The target is UPF0147 protein DRP00_00935.

Target sequence: MSMKLENIISLMDQIINDRTVPRNIRRAVEESKNALNGNDPPEVKLSTAISILDEIINDPNMPIYARTKIWNIVSMLEEKRRELG

Starting minibinder sequence: SEEEEEIREMLRAFEEIVREGLGEYAELYGALLRAFLSALERGNYDLAYRVYRAQREEYRRARRR

All structures, and all verdicts on whether binding rises, falls or holds steady, are computed rather than measured.

Problem: What does E58→I, in the binder's third helix, do to predicted binding?

Solution: The variant scores far below the starting design, which remains the working design. E58 lies against the target's R67 and forms a salt bridge with it, whereas the variant cannot be placed reliably. Isoleucine has no charge, so losing that pairing is the likely cause.

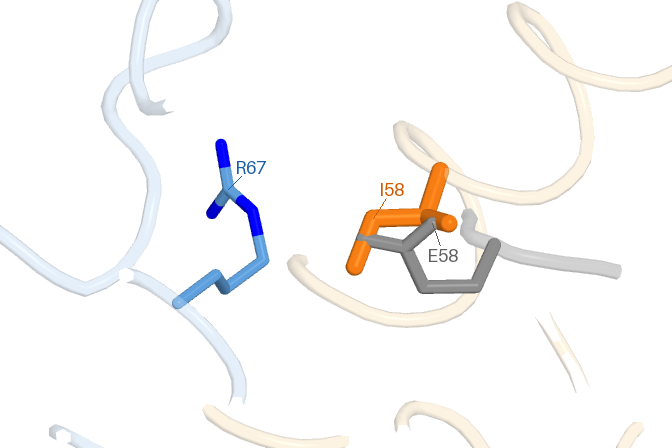
E58→I beside target R67, with the old side chain in gray, the new one in orange and the target in blue. Only one of the repeated predictions is pictured each time, with dashes for its possible hydrogen bonds; a bond that most other predictions lack is treated as absent in the text.

Problem: How do S38→R, E41→R and R42→L, all in helix 2, fare together?

Solution: They are predicted to be harmful and are dropped. Originally, S38 grazes the target's S75, E78 and E79, while E41 and R42 rest against target R82. The variant has no dependable pose. E41→R turns a salt-bridge partner of R82 into a like charge, a plausible but unisolated cause.

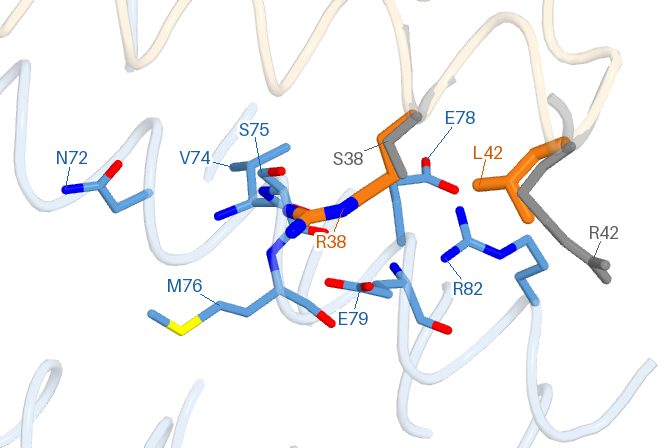
R42→L and S38→R, with target residues including S75, E78, E79 and R82.

Problem: What if S38→R and R42→L come with V51→A in helix 3?

Solution: Predicted binding is stronger, and all three enter the working design. R38 forms a salt bridge with target E79. L42 nestles against target E79 and R82 and makes a backbone hydrogen bond to the latter, probably also relieving repulsion between arginines. The smaller A51 still touches target W71, and binder R61 gains contact with target P60. The contrast with the previous variant could reflect keeping E41, adding A51, or both.

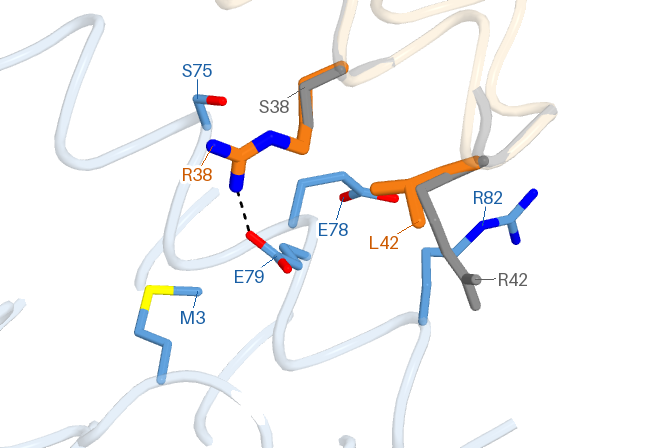
R42→L and S38→R near target S75, E78, E79 and R82.

Problem: What follows from L32→I and R34→K in helix 2, plus E58→D in helix 3?

Solution: This variant is predicted to bind worse and is set aside. I32 still meets target W71, while K34 trades a hydrogen bond to target N72 for contact with S75. D58 keeps the salt bridge to target R67 but no longer lies against it, perhaps because aspartate is shorter. Elsewhere, binder L47 and R50 gain packing with target V74 and D54 respectively, and L42 loses target E79. No single replacement can be blamed.

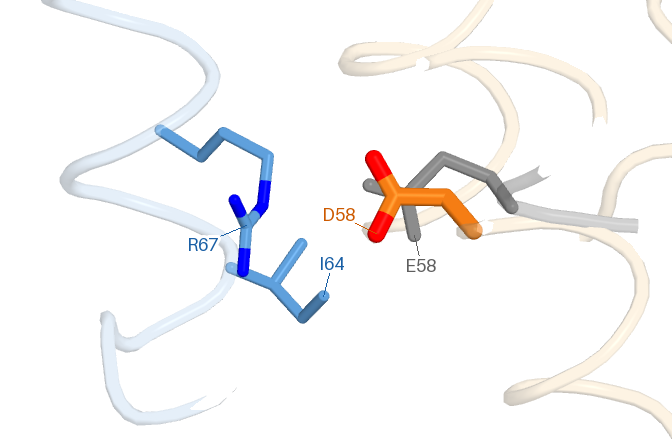
E58→D with target I64 and R67.

Problem: Does R34→S, in helix 2, alter the prediction?

Solution: It is predicted to be harmless, scoring about level with the working design, which keeps R34. Serine gives up the hydrogen bond to target N72 and finds no lasting partner, suggesting that this bond contributes little.

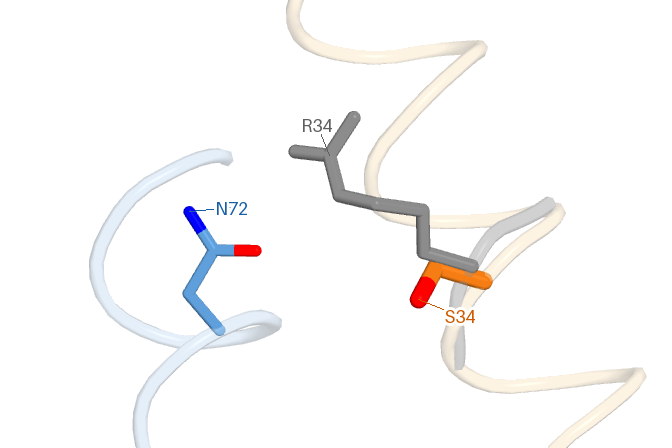
R34→S beside target N72.

Problem: How does Y25→K, in helix 2, compare with the working design?

Solution: It scores below it, so tyrosine stays. Both side chains touch target I64, and the contacts alone do not explain the difference. A flat ring may cover that nonpolar residue better than a slender, flexible lysine.

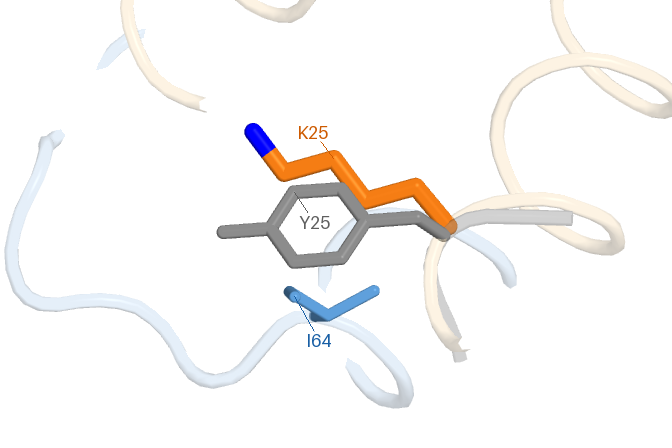
Y25→K beside target I64.

Problem: What is the effect of R38→P in helix 2?

Solution: Predicted binding is much weaker, and R38 is retained. Arginine supplies packing and a salt bridge to target E79, while the proline variant has no trustworthy placement. Besides removing the charge, proline lacks a backbone amide hydrogen and probably distorts this interface helix.

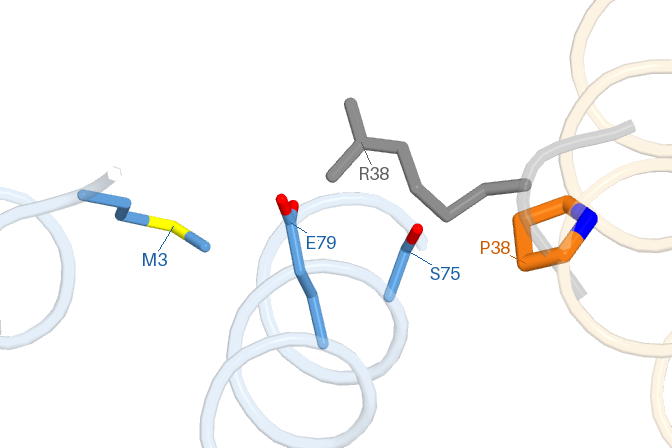
R38→P with target M3, S75 and E79.

Problem: How does R38→S fare alongside A54→V and R61→M in helix 3?

Solution: The combination is predicted to be very harmful and is discarded. It removes the salt bridge to target E79, enlarges an alanine that sits against target W71, and replaces an arginine that touches target P60 and hydrogen-bonds to the backbone of N58. The new pose is uncertain. Since the starting design also has serine at 38, crowding at W71 or the loss of R61 may contribute.

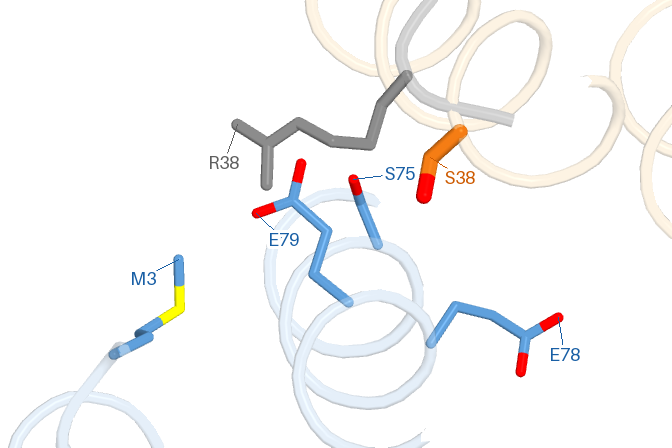
R38→S with target M3, S75, E78 and E79.

Problem: What happens with E24→F, A31→L and L42→W, all along helix 2?

Solution: The variant scores far below the working design and is not kept. Beforehand, E24 touches target I64, A31 skims target T68 and N72, and L42 fits against target E79 and R82. Afterward, no convincing arrangement emerges. All three replacements add bulk, so one or more may hold the helix off the target.

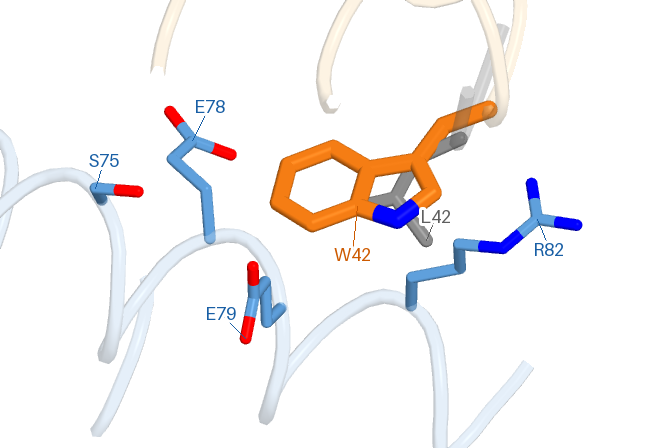
L42→W among target S75, E78, E79 and R82.

Problem: What is predicted for E27→G and L28→F in helix 2, with R50→P in helix 3?

Solution: Far weaker binding is predicted, leaving the working design unchanged. E27 only brushes target T68, but L28 lies among target I64, R67 and T68, and R50 pairs with target D54. The variant's contacts cannot be assigned reliably. Glycine and proline tend to destabilize helices, and phenylalanine may overfill leucine's place, but these effects cannot be separated.

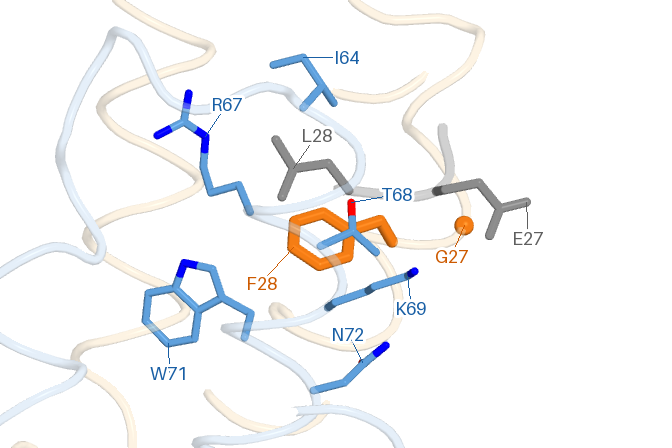
L28→F and E27→G, with target residues including I64, R67, T68 and W71.

Problem: Where does Y25→R, in helix 2, place the design?

Solution: It scores above the working design and is carried forward. Arginine touches target I64 as tyrosine does, and binder L47 gains contact with target W71. Because lysine scores below tyrosine here, positive charge alone is an unlikely explanation. Arginine's reach and flat guanidinium group may suit this surface.

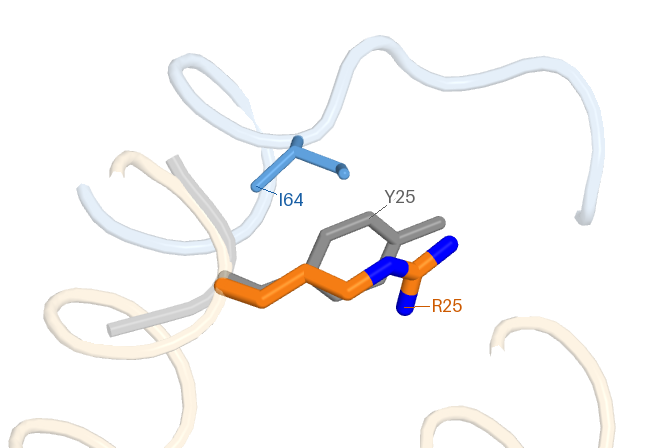
Y25→R beside target I64.

Problem: What comes of R25→P and R38→V in helix 2, with G43→A in the following loop?

Solution: The variant is predicted to bind much worse, and none of it is adopted. P25 still touches target I64, but binder E24 no longer does. V38 keeps contact with target E79 while losing the salt bridge, along with a hydrogen bond and packing to target S75. A43 lacks glycine's faint contact with target R82. Lost polar bonds and poorer helix formers could both matter.

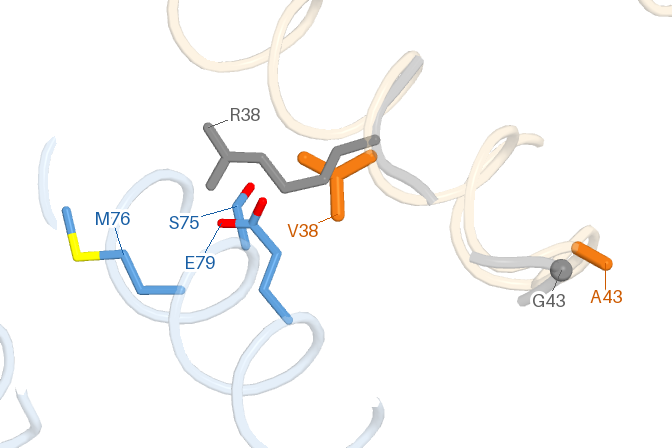
R38→V and G43→A with target S75, M76 and E79.

Problem: How do L33→Y in helix 2 and Y45→A and L47→F in helix 3 perform?

Solution: Together they are predicted to be helpful, and they join the working design. Positions 33 and 45 have no persistent target contact before or after. F47 keeps leucine's contacts with target W71, V74 and E78 and adds S75. Binder R50 gains a salt bridge to target E78, while L42 loses contact with that residue. Broader coverage by the ring is a reasonable explanation, though it is not tested alone.

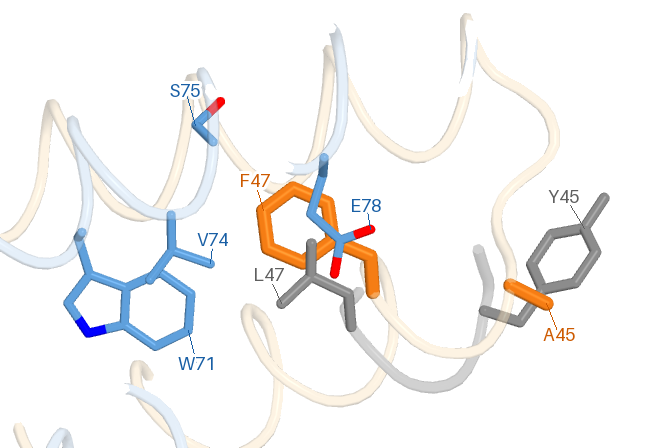
L47→F and Y45→A with target W71, V74, S75 and E78.

Problem: What does R25→K do in helix 2?

Solution: Predicted binding is far weaker, so arginine remains. Lysine preserves the charge and the contact with target I64, although binder A35 loses contact with target W71. These contacts hardly account for so large a drop, but lysine has now scored below both tyrosine and arginine, consistent with a preference for a flat group.

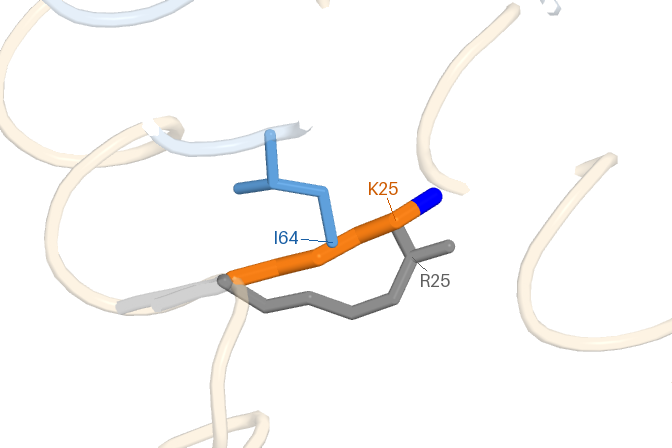
R25→K beside target I64.

Problem: What results from E9→R, E16→R and I17→M in helix 1, plus E57→I in helix 3?

Solution: This variant is predicted to bind better and becomes the working design. The helix 1 positions make no sustained target contact in either form. I57, unlike glutamate, settles against target N58, while binder L28 loses its packing with target T68. The new contact may help, as may the more positive overall charge near the target's acidic residues. Neither effect is isolated.

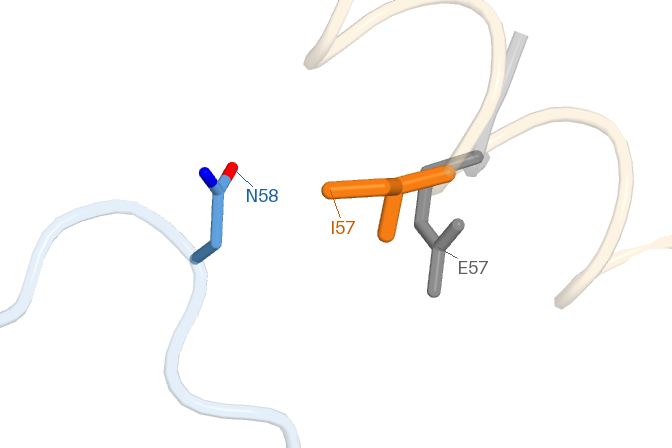
E57→I beside target N58.

Problem: How does I57→R, in helix 3, affect the design?

Solution: It is predicted to be harmful, and isoleucine is kept. Both residues lie against target N58, so the contacts leave the result unexplained. A compact nonpolar side chain may fit there more readily than a long, charged one.

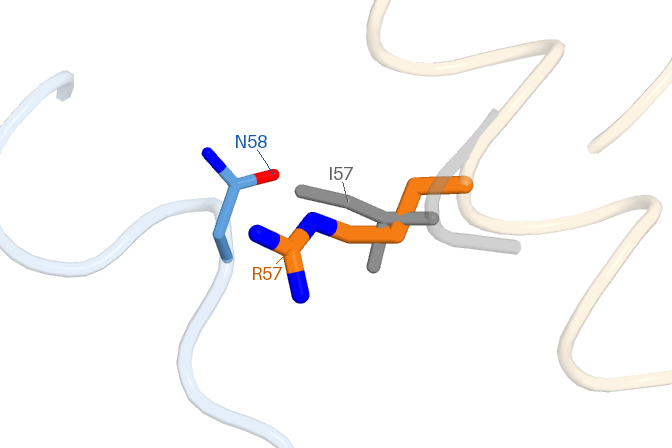
I57→R beside target N58.

The best design overall scores far above the start and carries E9→R, E16→R, I17→M, Y25→R, L33→Y, S38→R, R42→L, Y45→A, L47→F, V51→A and E57→I.

Final sequence: SEEEEEIRRMLRAFERMVREGLGERAELYGALYRAFLRALELGNADFAYRAYRAQRIEYRRARRR

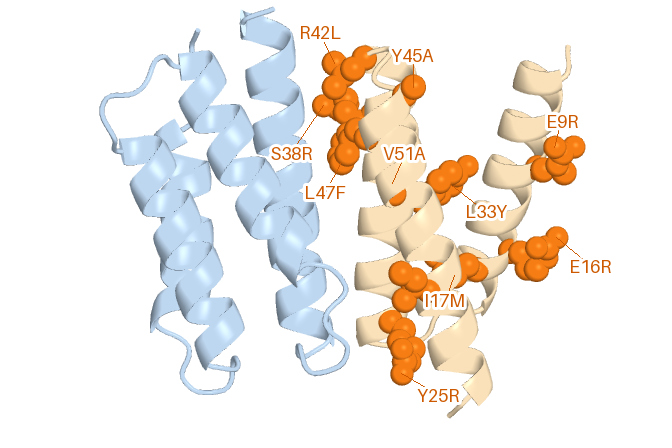
The whole final complex, with the target in pale blue, the binder in pale orange and side chains that differ from the start as orange spheres.

The predictions favor a binder whose second and third helices present a nonpolar center flanked by matched charges. Binder L32 and the small A35, A51 and A54 surround target W71, while F47 covers target V74, S75 and E78. Around target I64, the binder uses E24, L28 and position 25, where arginine is preferred to tyrosine and tyrosine to lysine.

Single replacements support glutamate at binder position 58, facing target R67, arginine at 38, facing target E79, and isoleucine over arginine at 57, beside target N58. With less direct support, the favored design has leucine at 42 against target E79 and R82, arginine at 50 bridging target D54 and E78, and arginine at 61 by target N58 and P60. Binder R34's hydrogen bond appears dispensable.

The predictions disfavor lysine at binder position 25, removing the salt bridges at 38 and 58, and proline in the interface helices. Added bulk at 24, 28, 31, 42 or 54 and a positive charge at 41 also call for caution, although that evidence comes only from combined replacements.